User: The target is Rof, a transcriptional antiterminator from Cyclonatronum: MSESEAPYTPIACALYDELERLAIRREEVRIVFRDLGQEHSRTDVIADVFSRDKQEFIKLKSGMEIRLDRLVSAGGIRFAGDHC

The starting antibody Fv is: VH: QVQLQQSDAELVKPGASVKISCKASGYNISEHIMHWAKQKPEQGLEWIGYIRPNNGNTKYNEKFKGKATLTADKSSSTAYMQLNSLTSEDSAVYFCKRTGDEHWGQGTTLTVSS VL: DIQMTQSPASLSVSVGETVTITCRASENINNDLAWYQQKQGKSPQLLVYAASKLADGVPSRFSGSGSGTQYSLKINSLQSEDFGSYYCQHLDRYPWTFGGGTRLEIK

Here is the predicted structure of the unmutated complex.
Amino acid sequence: MSESEAPYTPIACALYDELERLAIRREEVRIVFRDLGQEHSRTDVIADVFSRDKQEFIKLKSGMEIRLDRLVSAGGIRFAGDHC
Amino acid sequence: QVQLQQSDAELVKPGASVKISCKASGYNISEHIMHWAKQKPEQGLEWIGYIRPNNGNTKYNEKFKGKATLTADKSSSTAYMQLNSLTSEDSAVYFCKRTGDEHWGQGTTLTVSS
Amino acid sequence: DIQMTQSPASLSVSVGETVTITCRASENINNDLAWYQQKQGKSPQLLVYAASKLADGVPSRFSGSGSGTQYSLKINSLQSEDFGSYYCQHLDRYPWTFGGGTRLEIK
């Protein structure tokens, strides 16, 4: 079963607040996320934090969307192991 | 284009409650957090709290716990703030605001007078 | 809660002058500071975010600066449309708090 097909697991509410703060700052931050069992790293701007179909995402300035339960870290804030 | 249309000005008596609405258009309200702020003349702005309409979760400034109750109705694309046990200190202009910066409602003036 | 102390409370100046408005935070806010302009009867409009970045469409005569606990908004060559109220806001953590505001009058 690939990770892209896994059901969405919401992140901790306090971490959502931190992502909103990063989106407000609009600065380039290091974003680490998992996809298909691999860890990826990008330096980009979080342009938006949004919800669609009971899933939550960040949208990067580059246009990439990352589902929040795939995040490992953003701007030095770690996301692994925390659930809401 | 994103627009937030707030309900009309209210004149109410002390002790009453009021419910201020903020109707979102140009996006699905469940997509973003909605913040609320209070502005009194000469005293500036105060952050009241937010609601996440997709799941109903809220966060409040401690100063407004028990005074304000934030709700949202996804089907009508409308966020609400109820203010309870009104006093003259609650007389202010109230704003809704999406996600931190550019999308403010036009404000709703509340006057609490006996 | 972080206290935001904004000064001056009011200022009367002529078109063409340069003004500086300051905000001091009671704790380090890590450049998580916004400046807003508010015209009478209108909602606030974002001028500056992240202490020094201009919002889209804001004239270059506006600039923000500062770090740590001390921040400033500078308006060069003041125009008649710049009168109104100005507020700083920190967004470092909840609760978000605002400065007390500065009323800028054109004289």

How does it sit?

Advisor: These structures and all effects on binding are computed, not measured. H: and L: mark the antibody's heavy and light chains, each numbered sequentially; unprefixed residues are the target's.

The heavy chain covers the strand from Asp48 to Ser51 and reaches the helical residues Tyr16, Asp17 and Glu20. The light chain meets Arg21, Ile24 and Arg25 further along that helix, and Arg26 just beyond.

User: What does lysine in place of H:Glu31 do?

Advisor: It comes out far behind in the prediction. This CDR-H1 glutamate hydrogen-bonds to Ser51 backbone to backbone, whereas the variant has no reliable placement. Lysine could make the same bond, so the contacts don't explain the loss.

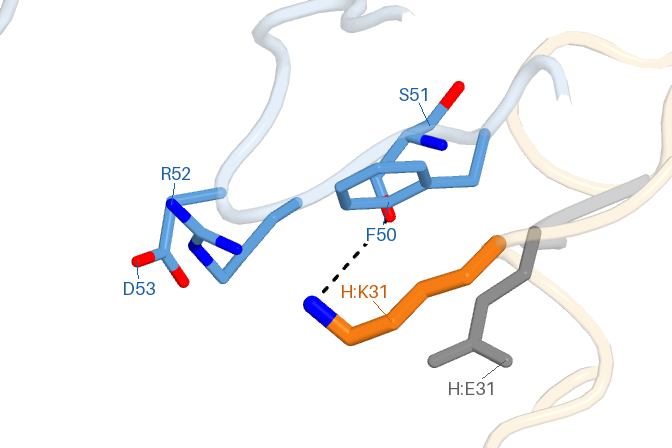
Lysine in place of H:Glu31 near the target's Phe50, Ser51, Arg52 and Asp53, with the old side chain gray, the new orange and target residues blue. In every panel, a dashed line is a polar contact in that particular model; the text follows the consensus of the predictions, so the two can differ.

User: And aspartate in place of L:Asn31?

Advisor: That is predicted to impair binding. The CDR-L1 asparagine only grazes Arg25, and although an acid might seem to suit arginine, the modelled docking becomes uncertain.

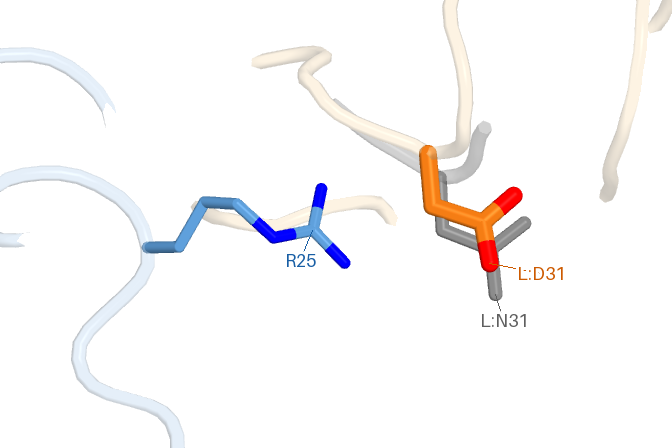
Aspartate in place of L:Asn31, near Arg25.

User: What about asparagine in place of H:Glu31?

Advisor: A much weaker binder is expected, with no dependable pose to preserve the Ser51 bond. Both replacements remove a negative charge, which may matter in this setting. The starting design remains the parent.

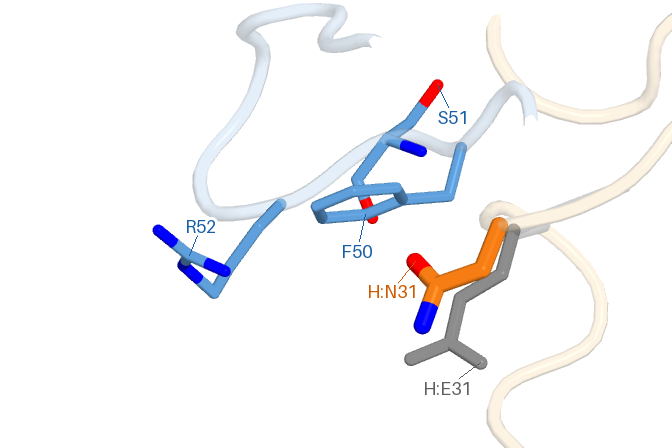
Asparagine in place of H:Glu31, near the target's Phe50, Ser51 and Arg52.

User: Leucine in place of H:Asp101?

Advisor: This is predicted to stabilize the complex, and it becomes the parent. The CDR-H3 residue trades a salt bridge with Arg26 for packing against Ile24, which L:Leu91 now scarcely touches. H:His35 and L:Tyr94 gain hydrogen bonds to Glu20. Covering a hydrophobic side chain may be worth more here than the ion pair.

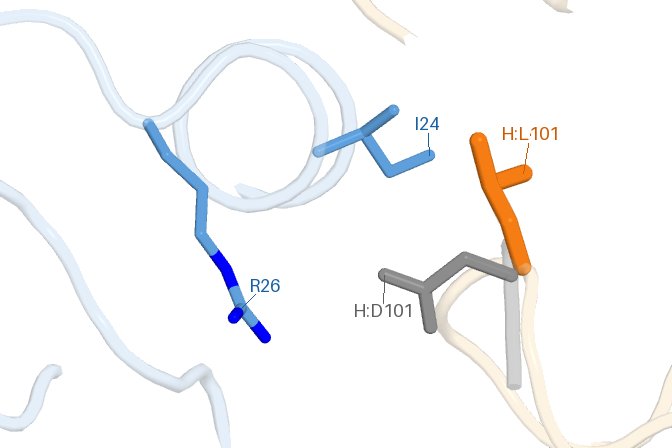
Leucine in place of H:Asp101, with Ile24 and Arg26.

User: Glycine in place of H:Lys59?

Advisor: The prediction puts it far behind. The CDR-H2 lysine forms a salt bridge with Asp17; glycine has no side chain to offer, and no convincing pose emerges. That charge pair probably helps anchor the antibody.

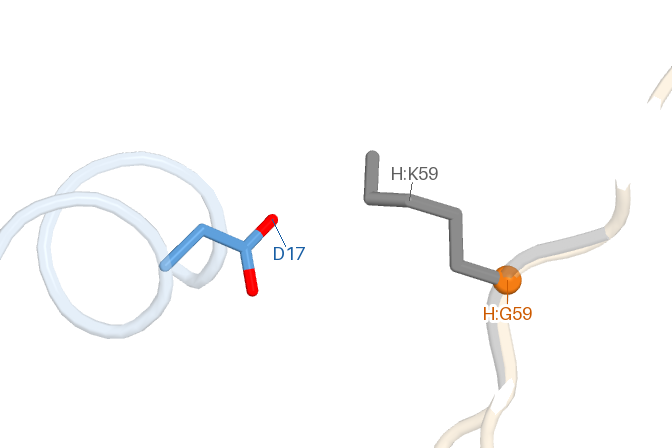
Glycine in place of H:Lys59, overlaid on the parent's pose near Asp17.

User: Suppose one step puts aspartate in place of L:Ala50 and asparagine in place of L:Trp96?

Advisor: Together they are predicted to be severely damaging. The CDR-L2 alanine rests against Arg25, and the CDR-L3 tryptophan against Glu20 and Ile24. The variant cannot be placed reliably. Losing the large ring could hurt, as could crowding Arg25, but neither mutation can be blamed separately.

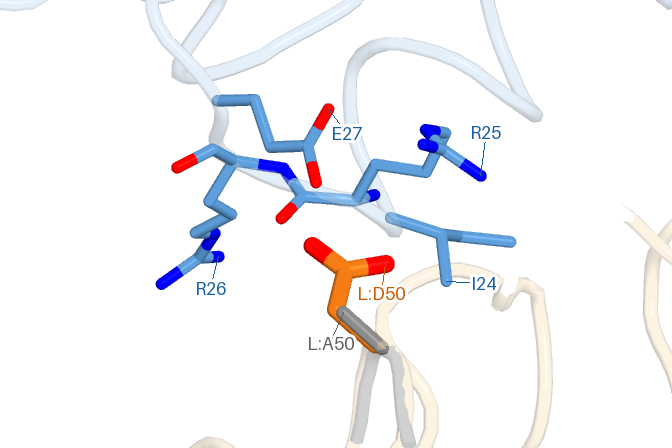
Aspartate in place of L:Ala50, overlaid on the parent's pose near Ile24, Arg25, Arg26 and Glu27.

User: Arginine in place of L:Leu91?

Advisor: It is predicted to destabilize the complex greatly. This CDR-L3 leucine just brushes Arg21 and Ile24, yet arginine leaves the pose in doubt. A long, positive side chain plausibly fits badly beside another arginine and a hydrophobic residue.

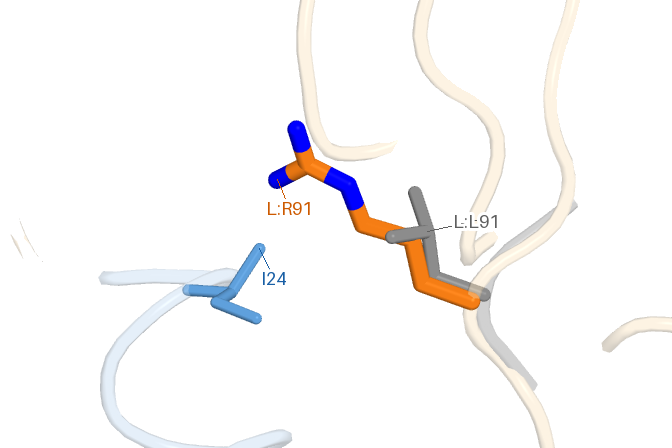
Arginine in place of L:Leu91, near Ile24.

User: Glutamate in place of H:Arg52?

Advisor: Binding is predicted to be badly impaired. In the parent, this CDR-H2 arginine lies against Tyr16 and forms a salt bridge with Glu56. Glutamate would bring like charges together, which may be why no trustworthy pose appears.

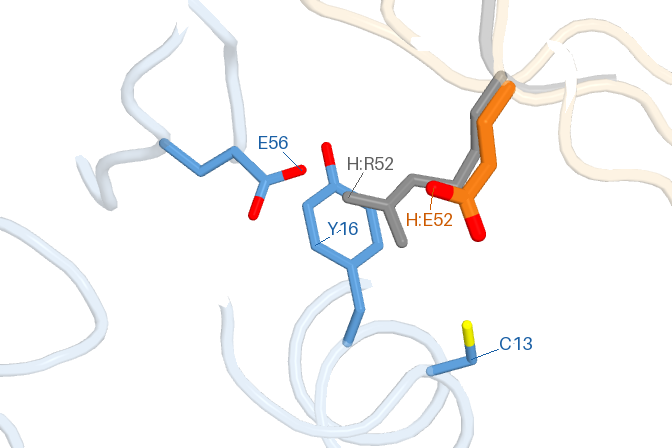
Glutamate in place of H:Arg52, overlaid on the parent's pose near Cys13, Tyr16 and Glu56.

User: And leucine in place of H:Arg52?

Advisor: That too comes out far behind in the prediction, again without a reliable pose. Leucine is neutral, so repulsion cannot explain both results. The position seems to need arginine's reach and positive charge.

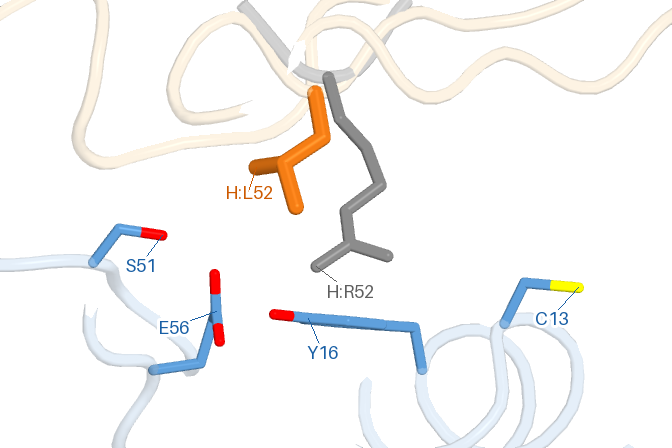
Leucine in place of H:Arg52, near Cys13, Tyr16, Ser51 and Glu56.

User: Glutamate in place of L:Asn30?

Advisor: It is predicted to be tolerated, with essentially no change, so the parent stays. Either residue at this CDR-L1 position makes a backbone hydrogen bond with Arg25, and the acid adds no salt bridge.

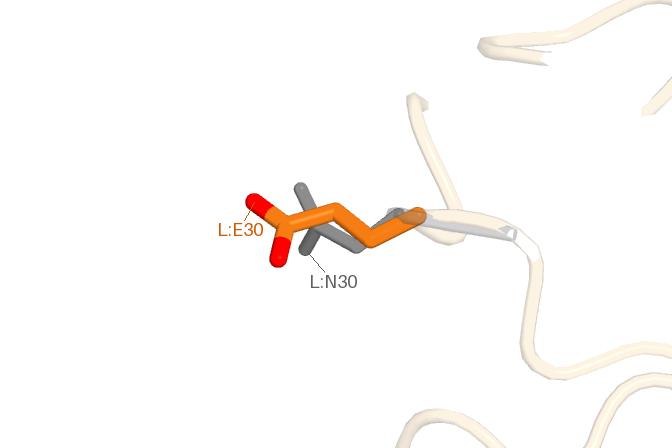
Glutamate in place of L:Asn30, with no target residue close enough to draw.

User: Tyrosine in place of H:His32?

Advisor: A weaker binder is expected. Tyrosine keeps the CDR-H1 histidine's hydrogen bond to Asp48 and its packing on Asp48 and Phe50, and also reaches Val49. The contacts don't account for the loss, though the larger ring may fit less comfortably.

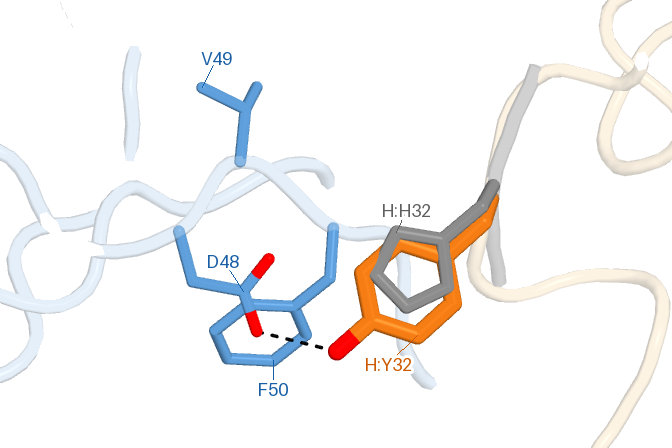
Tyrosine in place of H:His32, with Asp48, Val49 and Phe50.

User: Leucine in place of H:Asn54?

Advisor: This is predicted to improve binding and is carried forward. The CDR-H2 residue gives up its hydrogen bond to Ser51 but still leans on it, and now also contacts Lys54 and Glu56. The nonpolar stretches of those charged side chains may welcome a hydrophobic neighbor.

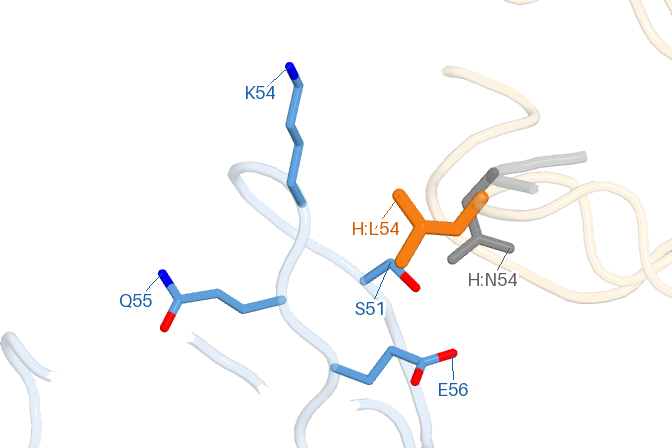
Leucine in place of H:Asn54, with the target's Ser51, Lys54, Gln55 and Glu56.

User: What does lysine in place of H:Glu31 do on this parent?

Advisor: Now it comes out ahead in the prediction and is kept. Lysine retains the backbone bond to Ser51 and lies against Phe50. Elsewhere, H:Arg52 gains a hydrogen bond to the Ile11 backbone, H:Leu54 meets Pro10, and L:Tyr49 meets Arg25.

The same mutation was predicted to be very damaging before H:Leu101 and H:Leu54 arrived. Perhaps they steady the pose enough for lysine's long chain to exploit Phe50. A mutation's effect can depend on its background.

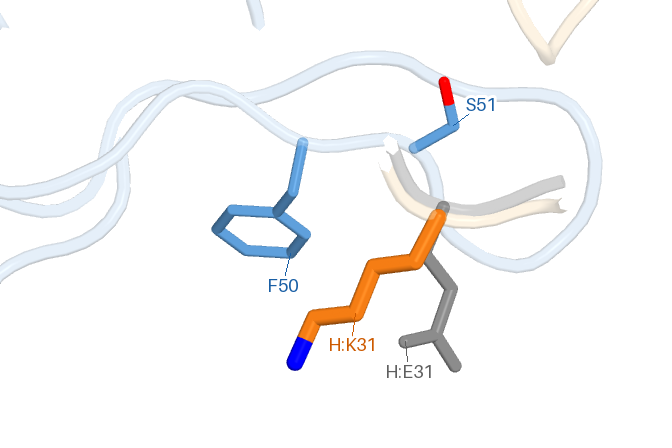
Lysine in place of H:Glu31, with Phe50 and Ser51.

User: Glutamine in place of H:Glu102?

Advisor: The predicted damage is large. Neither residue at this CDR-H3 position touches the target consistently, though H:Arg52 loses its bond to Ile11. Direct contacts offer no explanation; the acid might support the loop's shape or the charge balance.

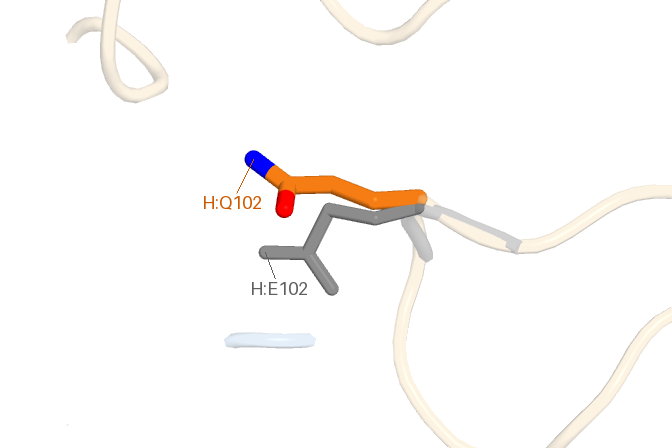
Glutamine in place of H:Glu102, with the parent overlaid on the new pose and no target residue close enough to draw.

User: Threonine in place of L:Asp32?

Advisor: It falls behind in the prediction. The CDR-L1 aspartate forms salt bridges with Arg21 and Arg25, whereas threonine merely rests against Arg25. L:Leu91 regains Ile24, but the H:Arg52 bond to Ile11 and the L:Tyr49 contact with Arg25 disappear. The arginines probably need a negative partner.

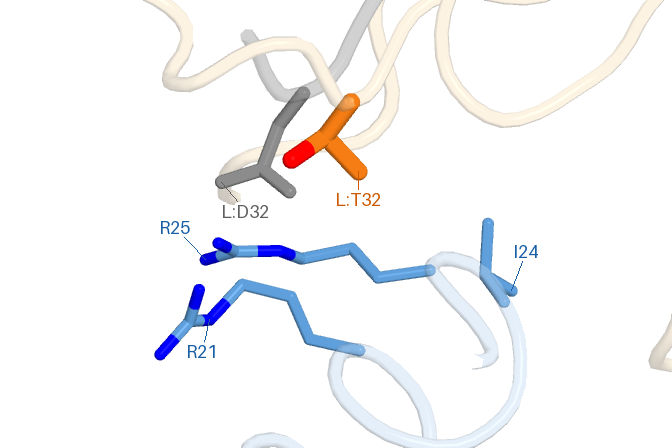
Threonine in place of L:Asp32, with Arg21, Ile24 and Arg25.

User: Valine in place of H:Leu54, together with lysine in place of L:Tyr94?

Advisor: The pair is predicted to be advantageous and gives the new parent. Valine keeps Lys54 and Glu56, adds Gln55, and releases Tyr8 and Pro10. In CDR-L3, tyrosine packed against Asp17 and hydrogen-bonded to Glu20; lysine forms salt bridges with both. L:Tyr49 slips off Arg25. Better charge matching is a plausible cause, but the step doesn't separate the mutations.

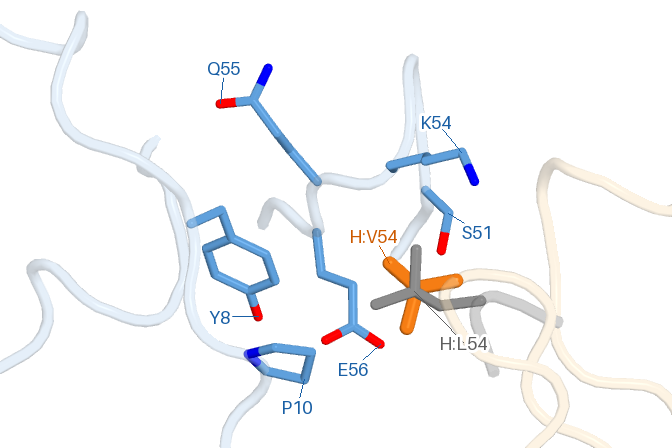
Valine in place of H:Leu54, with the target's Tyr8, Pro10, Ser51, Lys54, Gln55 and Glu56.

User: Which design is best overall?

Advisor: That one, carrying H:Lys31, H:Val54, H:Leu101 and L:Lys94. It has a confidently modelled interface and is expected to be a much stronger binder than the start: VH: QVQLQQSDAELVKPGASVKISCKASGYNISKHIMHWAKQKPEQGLEWIGYIRPVNGNTKYNEKFKGKATLTADKSSSTAYMQLNSLTSEDSAVYFCKRTGLEHWGQGTTLTVSS VL: DIQMTQSPASLSVSVGETVTITCRASENINNDLAWYQQKQGKSPQLLVYAASKLADGVPSRFSGSGSGTQYSLKINSLQSEDFGSYYCQHLDRKPWTFGGGTRLEIK

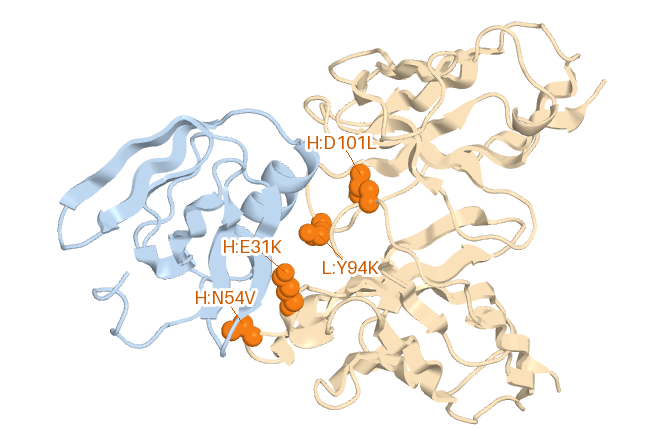
The final complex, with the target pale blue, the antibody pale orange and side chains that differ from the start as orange spheres.

User: So what does this target want from a binder?

Advisor: The predictions favor matching charges along the helix: H:Lys59 and L:Lys94 at Asp17, L:Lys94 and the hydrogen-bonding H:His35 and H:Thr99 at Glu20, and L:Asp32 at Arg21 and Arg25. Between those acidic and basic patches, Ile24 suits hydrophobic cover from H:Leu101, L:Leu91 and L:Trp96.

Toward the strands, they favor H:Arg52 spanning Tyr16 and Glu56, H:His32 at Asp48 and Phe50, and an aliphatic side chain at H:54. Lysine at H:31 is favored only in the background with both heavy-chain leucines added.

They disfavor removing the charges at H:52, H:59 or L:32, arginine at L:91, tyrosine at H:32, and aspartate at L:31. They also disfavor neutralizing H:Glu102, even though it makes no steady contact with the target.